Side-chain changes in a nanobody modelled against a GIY-YIG domain protein

The target was a GIY-YIG domain-containing protein from Bacillota, possibly a single domain of it, with the sequence: MATKAYMYVLSCADGSLYTGYTTDLDKRIKTHNSGKGAKYTRARLPVTLLYYEEFPDKAAAMSAESRFKRRKRQQKLDYISRQDPKKSSS

The starting binder was a 117-residue nanobody (VHH): EVQLVESGGGLVQTGGSLRLSCTASGSISRLLGMGWYRQVPGTQYELVAGILRNGYTYYEDSVKGRFTISRDNAKNTLYLQMNSLKPEDTGMYYCAGIEKGTARRSWGQGTQVTVSS

Here is the predicted structure of the unmutated complex.
């Protein structure tokens, strides 16, 4: 059985973006903000969740994470800005 | 640039409640997300709670179950309802928003919350 997983994007204190994957968003954000996450985010606390996508399993989330990491900063921002317009019919 | 103005801080006894408000100068639809942070001067900012555009909320462990973040898009206002306050909750509380396009964090000037024993 596959466990649902998430690709997620954090905004760090210095304005940089961090991309990861997890099976538990709340737990992972807490881990980052407690200083027990990645070295990158530990140096740039506090971090804030900006975006996430749900996937049917870890492999799909890891693939999405890898593809997203390769985008340039502005491409990342453009992508996540389109995902939840307030008055969208979606 | 979005400007943020906090209000609702004050002095309250342990066990009391406060509701913080944060009004944005422009439409909050221009933000990827918003949140509340707190700080004792001379220390690092601590995330208290955040909310995404789709309504997903997340909280620091020490406030979970006691604090509730919400927003009213029509009023361009973010709220933090703080219940069961403890002296450890004392600090300067800041509203922050993450702007689309740049992902820069815009900060308010803060509102003081003081919880007495």

Residues are numbered sequentially along each chain rather than by an antibody convention. The site centered on a target strand running from Thr48 to Tyr52. On one side lay a helix bearing Leu25, Asp26, Ile29 and Lys30, and on the other a helical stretch bearing Arg73, Gln74, Leu77, Ile80 and Ser81. The binder's CDR2 and neighboring framework met the strand and the first helix, while CDR1 and CDR3 reached from the strand to the second.

All structures and outcomes were computed rather than measured, the effect of each change being inferred from the predicted interface. Each mutant was made from the running best, initially the starting design, and compared with it.

(1) I98M changed a CDR3 isoleucine that packed against target Leu50. The mutant came out far behind in the prediction, and no reliable binding arrangement emerged. Methionine is also hydrophobic, but it is longer, unbranched and more flexible, so the position may have depended on the compact shape of isoleucine.

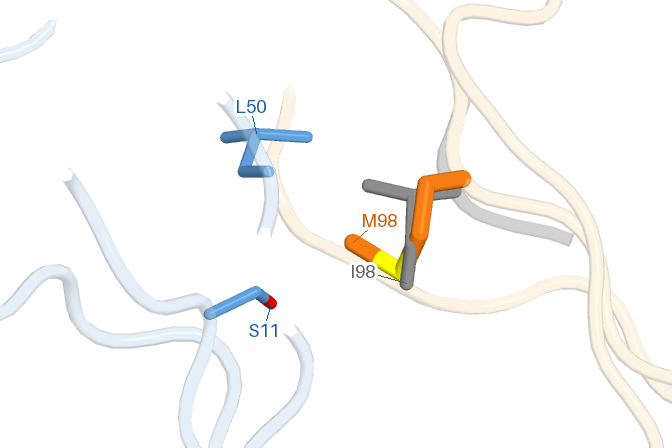
Close-up of I98M near target Ser11 and Leu50, with the old side chain gray, the new one orange and target residues blue. These views use one predicted model apiece and draw its polar contacts as dashes; the text follows the consensus of the predictions, so the two can differ.

(2) Y58I replaced a CDR2 tyrosine that lay against target Ile29 and Leu49 and hydrogen-bonded to the Leu49 backbone. The prediction put it far behind and left its placement on the target uncertain. Isoleucine has neither the flat ring nor the hydroxyl, and this mutant alone could not show which loss mattered.

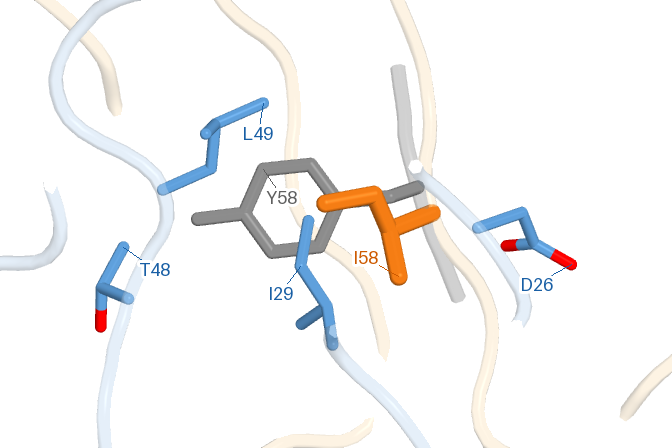
Y58I beside target Asp26, Ile29, Thr48 and Leu49.

(3) I98W put tryptophan in place of the binder's isoleucine on target Leu50. It too fell far behind, without a dependable model of the complex. The large indole probably did not fit. Taken with methionine, it suggested that shape counted for more here than hydrophobicity alone.

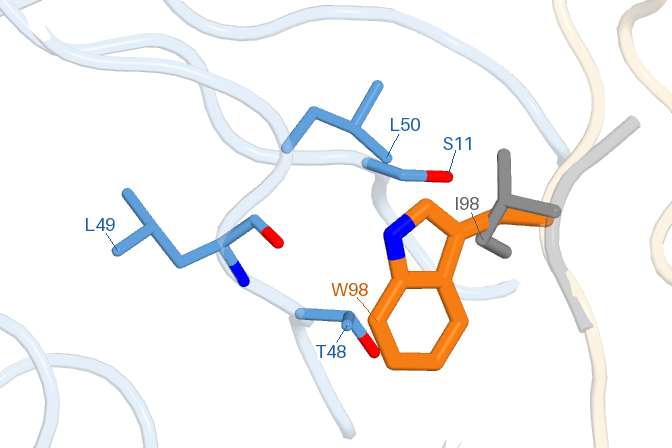
I98W laid onto the earlier design's pose, near target Ser11, Thr48, Leu49 and Leu50.

(4) Y58V returned to the binder's tyrosine over target Ile29 and Leu49. This mutant trailed by a wide margin and could not be placed with confidence. Valine, like isoleucine, branches close to the backbone and probably lacked the reach to cover both target side chains.

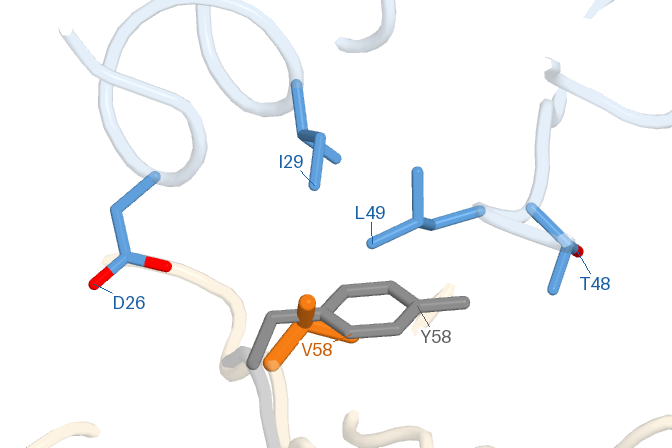
Y58V superimposed on the earlier design's pose, with target Asp26, Ile29, Thr48 and Leu49.

(5) T102I altered a CDR3 threonine whose backbone hydrogen-bonded to target Arg73. The mutant came out far behind, and its binding geometry was unresolved. Isoleucine retains the same backbone groups, so the contact did not explain the result. The threonine hydroxyl may have helped to shape or solvate the loop.

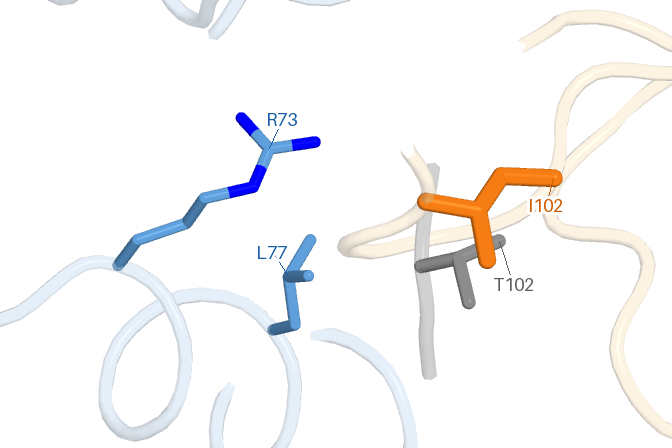
T102I laid onto the earlier design's pose, beside target Arg73 and Leu77.

(6) G101L added a side chain to a CDR3 glycine whose backbone hydrogen-bonded to target Gln74. It finished about level with the running best and was not kept. The leucine only grazed target Gln74 and Leu77, and the hydrogen bond was no longer seen. There seemed to be room for a side chain but little for it to grip.

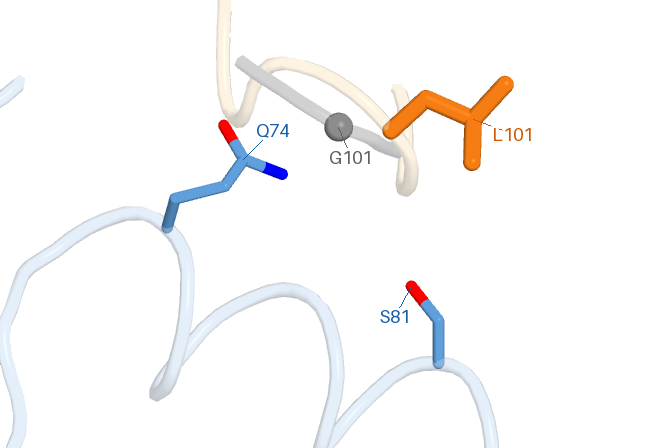
G101L with target Gln74 and Ser81.

(7) Y58F removed only the hydroxyl from the binder's tyrosine that contacted target Ile29 and Leu49. The mutant came out ahead in the prediction and became the running best. Phe58 still packed against both residues, though the hydrogen bond to the Leu49 backbone was gone. Set beside isoleucine and valine, this pointed to the aromatic ring as the important feature. The hydroxyl may have cost more to strip of water than its bond repaid.

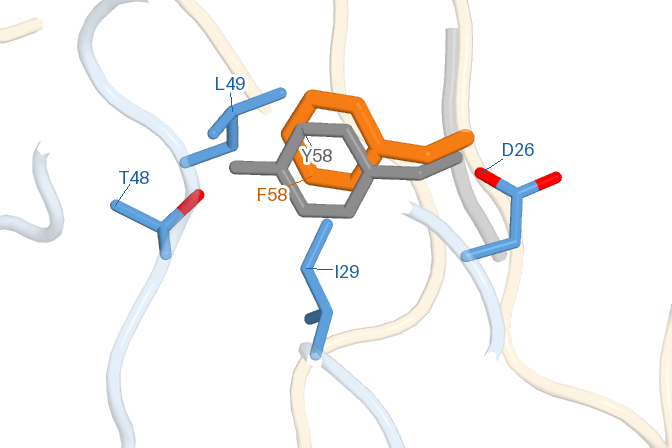
Y58F next to target Asp26, Ile29, Thr48 and Leu49.

(8) L52W enlarged a CDR2 leucine nestled against target Leu49, Leu50 and Tyr52. It landed far behind the running best, which now carried Y58F, and yielded no convincing complex. Leucine already fitted closely against the strand, and tryptophan probably crowded the center of the interface.

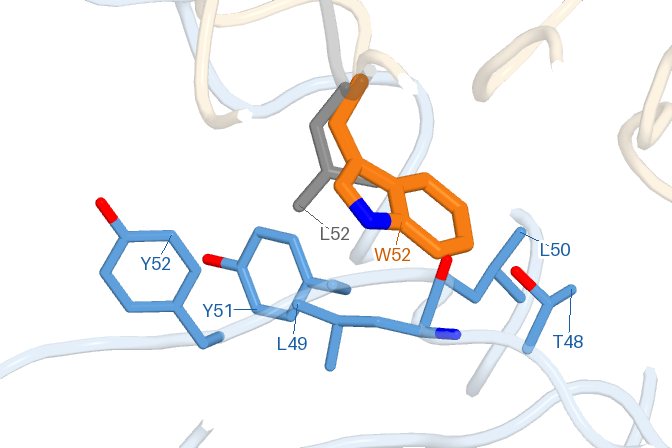
L52W placed on the earlier design's pose, along the target strand from Thr48 to Tyr52.

(9) A103M lengthened a CDR3 alanine that touched target Leu77. The prediction placed it behind. Met103 still packed on Leu77, and elsewhere binder Arg53 gained a salt bridge with target Asp84. The contacts thus gave no clear reason for the decline, although the longer chain found no new partner and may have been awkward to accommodate.

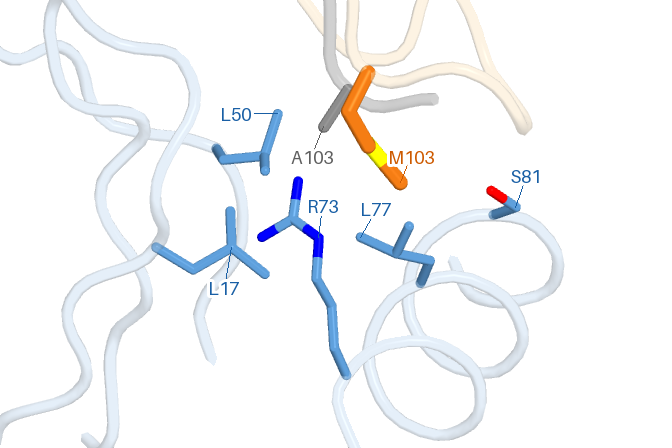
A103M among target Leu17, Leu50, Arg73, Leu77 and Ser81.

(10) Y56F took the hydroxyl from a CDR2 tyrosine that packed on target Leu25, Leu49 and Tyr52 and hydrogen-bonded to Asp26. This mutant came out far behind, with no trustworthy placement. The bond to Asp26 was the likely loss, since a carboxylate is a strong acceptor and phenylalanine offers it no donor. The same chemical change had therefore had opposite effects at binder positions 56 and 58.

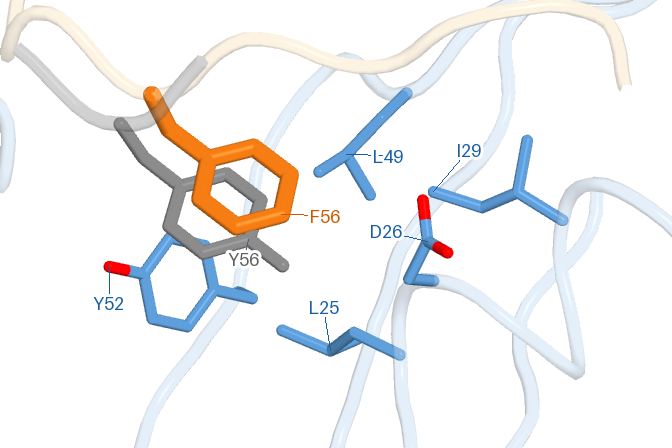
Y56F with target Leu25, Asp26, Ile29, Leu49 and Tyr52.

(11) L32D introduced a charge at a CDR1 leucine resting on target Leu50 and Ile80. It dropped far behind. Asp32 still touched Leu50 but lost Ile80, and the surrounding contacts shifted. Among other differences, binder Ala103 left target Leu77 and formed a backbone hydrogen bond to Ser11, while binder Arg105 lost its bond to that residue. A carboxylate was probably a poor match for this nonpolar patch.

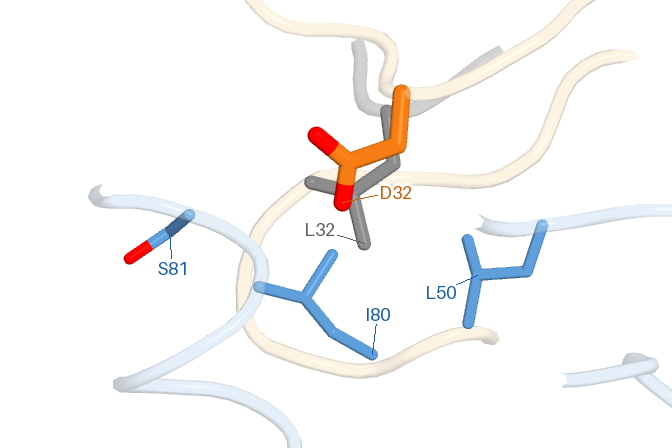
L32D facing target Leu50, Ile80 and Ser81.

(12) A103D exchanged the binder's alanine on target Leu77 for aspartate. The mutant ended far behind, and the prediction did not settle on a credible complex. Pressing a charge against leucine was probably costly. With methionine also behind, the position appeared to suit a small nonpolar residue.

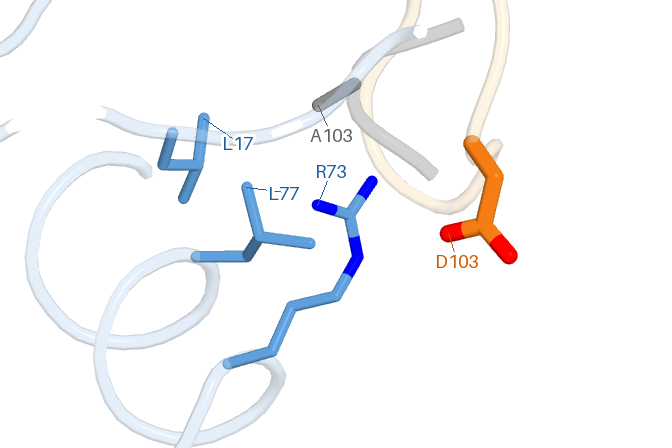
A103D laid onto the earlier design's pose, near target Leu17, Arg73 and Leu77.

(13) L32S put a small, neutral polar residue in place of the binder's leucine on target Leu50 and Ile80. It came out far behind and had no well-defined position on the target. Because serine carries no charge, the simplest reading of both mutants at this position was that the patch needed a hydrophobic side chain to cover it.

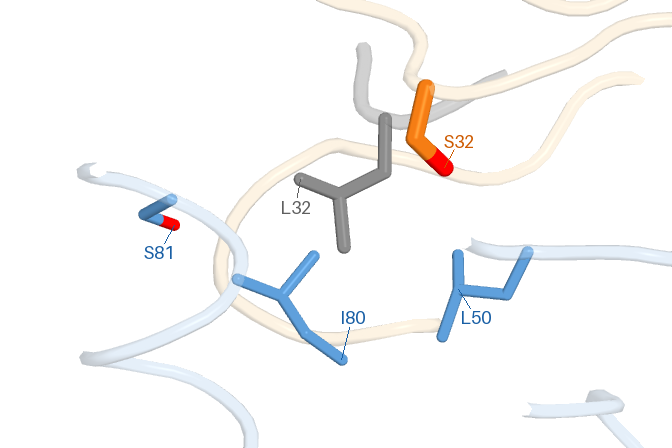
L32S near target Leu50, Ile80 and Ser81.

(14) R53Y changed a CDR2 arginine that, in the running best, hydrogen-bonded to the backbone of target Ser81 and Gln83 and packed on Pro85. The prediction left it far behind. Tyr53 packed against target Tyr51, Gln83 and Pro85 but made neither hydrogen bond, and binder Lys64 now sat near the like-charged target Lys30. Arginine can donate to several backbone carbonyls at once, and ring packing apparently did not replace that.

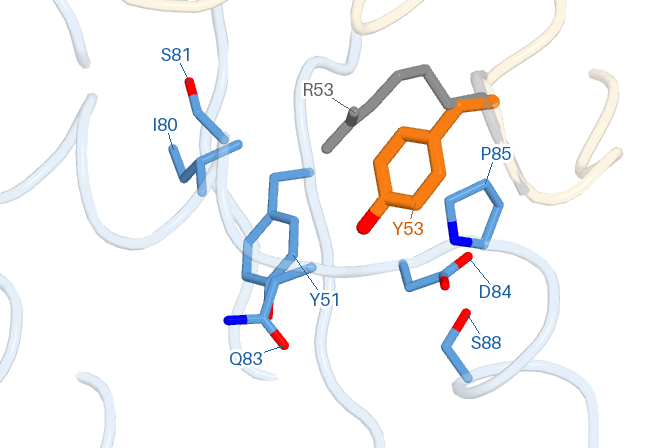
R53Y with target Tyr51, Ser81, Gln83, Asp84 and Pro85.

(15) L31F changed a CDR1 leucine that had no persistent contact with the target. The mutant came out ahead and was carried forward, so the running best became L31F/Y58F. Phe31 made no lasting contact either, leaving the gain unexplained by the interface. An effect on the shape of CDR1, which holds the adjacent Leu32, was possible but not demonstrated.

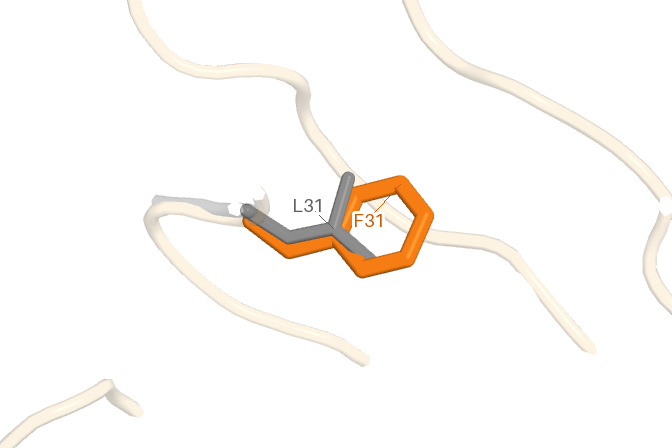
L31F, with no target residue close enough to be drawn.

(16) G33S gave a side chain to a CDR1 glycine that likewise had no consistent target contact. It moved ahead in the prediction, making L31F/G33S/Y58F the running best. Ser33 hydrogen-bonded to the backbone of target Leu49 and packed on Leu50, while binder Arg105 lost its bond to the target's Ser11 backbone. Serine was probably small enough to fit against the strand while satisfying a backbone polar group, and it may also have stiffened the loop.

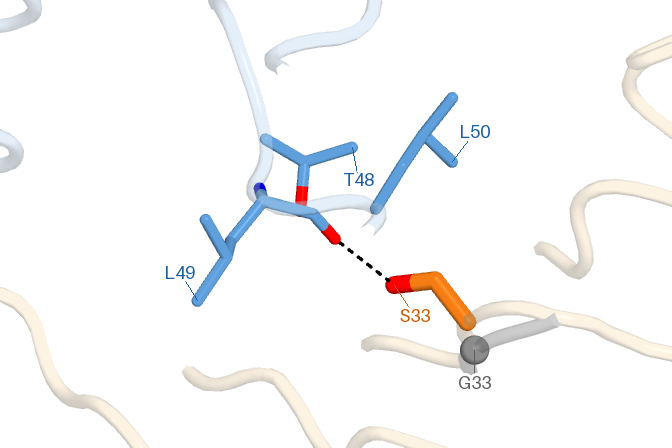
G33S beside target Thr48, Leu49 and Leu50.

(17) G101R replaced the CDR3 glycine, whose backbone now hydrogen-bonded to target Gln74 and Ser81. The result was roughly a tie, and the running best stood. Arg101 kept only the backbone bond to Gln74. Binder Arg105 regained its bond to the target's Ser11 backbone, and binder Arg53 lost its bond to that of Gln83. As with leucine, the added side chain seemed to be tolerated without contributing much.

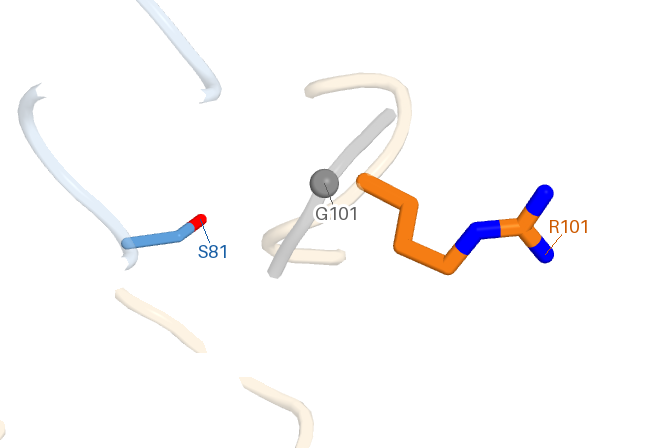
G101R near target Ser81.

(18) Y56Q substituted glutamine for the binder's tyrosine that lay on target Leu25, Leu49 and Tyr52 and bonded to Asp26. It came out far behind. Gln56 retained only the packing on Tyr52, and hydrogen bonds from binder Arg53 to target Ser81 and from binder Arg105 to target Ser11 also disappeared. Since neither a bare ring nor a flexible polar chain had served, the position probably needed tyrosine's ring and hydroxyl together.

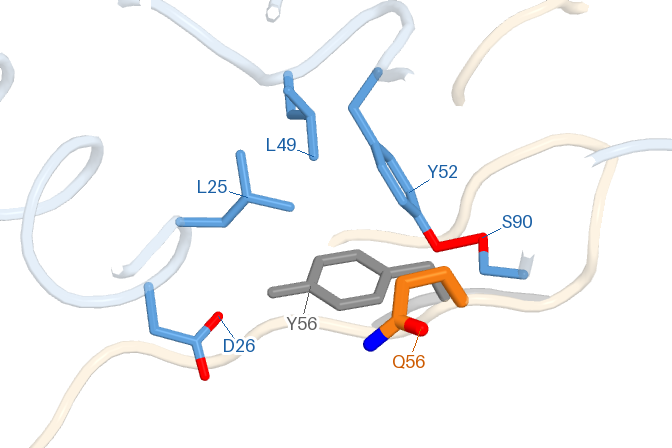
Y56Q with target Leu25, Asp26, Leu49, Tyr52 and Ser90.

The best design overall was L31F/G33S/Y58F, which came out far ahead of the starting nanobody and had a confidently predicted interface. Its sequence was: EVQLVESGGGLVQTGGSLRLSCTASGSISRFLSMGWYRQVPGTQYELVAGILRNGYTFYEDSVKGRFTISRDNAKNTLYLQMNSLKPEDTGMYYCAGIEKGTARRSWGQGTQVTVSS

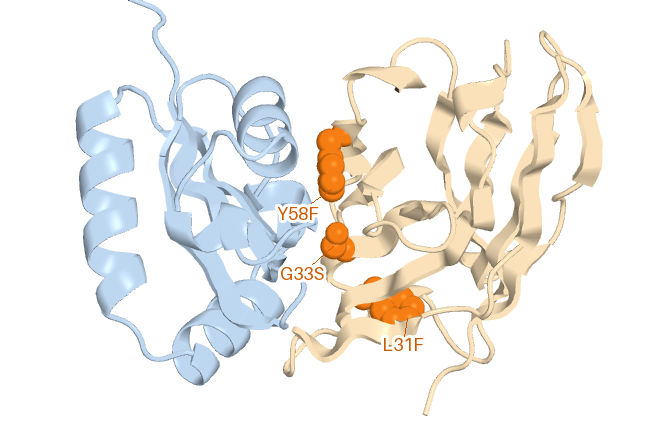
The whole final complex, with the target pale blue, the binder pale orange and the side chains that differ from the start as orange spheres.

The predictions favored closely fitting hydrophobic cover over target Leu49 and Leu50 and their neighbors. In the binder this meant leucine at 32 against Ile80, leucine at 52 on the strand, isoleucine at 98 on Leu50, phenylalanine at 58 across Ile29 and Leu49, and a small alanine at 103 on Leu77. Polar groups were favored where they had specific partners: binder Tyr56 with target Asp26, Ser33 with the Leu49 backbone, and Arg53 with the backbone of Ser81 and Gln83. The binder's framework salt bridges, from Asp61 to target Lys30 and from Lys64 to target Asp26, remained in the final model but were never tested directly. Binder position 101 tolerated leucine and arginine, while Phe31 and Thr102 were preferred for reasons the contacts did not reveal.

The changes to avoid in the binder, on these predictions, were longer or bulkier side chains at 52, 98 and 103, polar or charged residues at 32, an acid at 103, and branched aliphatic residues in place of the ring at 58. Giving up the hydrogen-bonding groups of Tyr56 or Arg53 was also disfavored, even when the replacement still offered a ring for packing.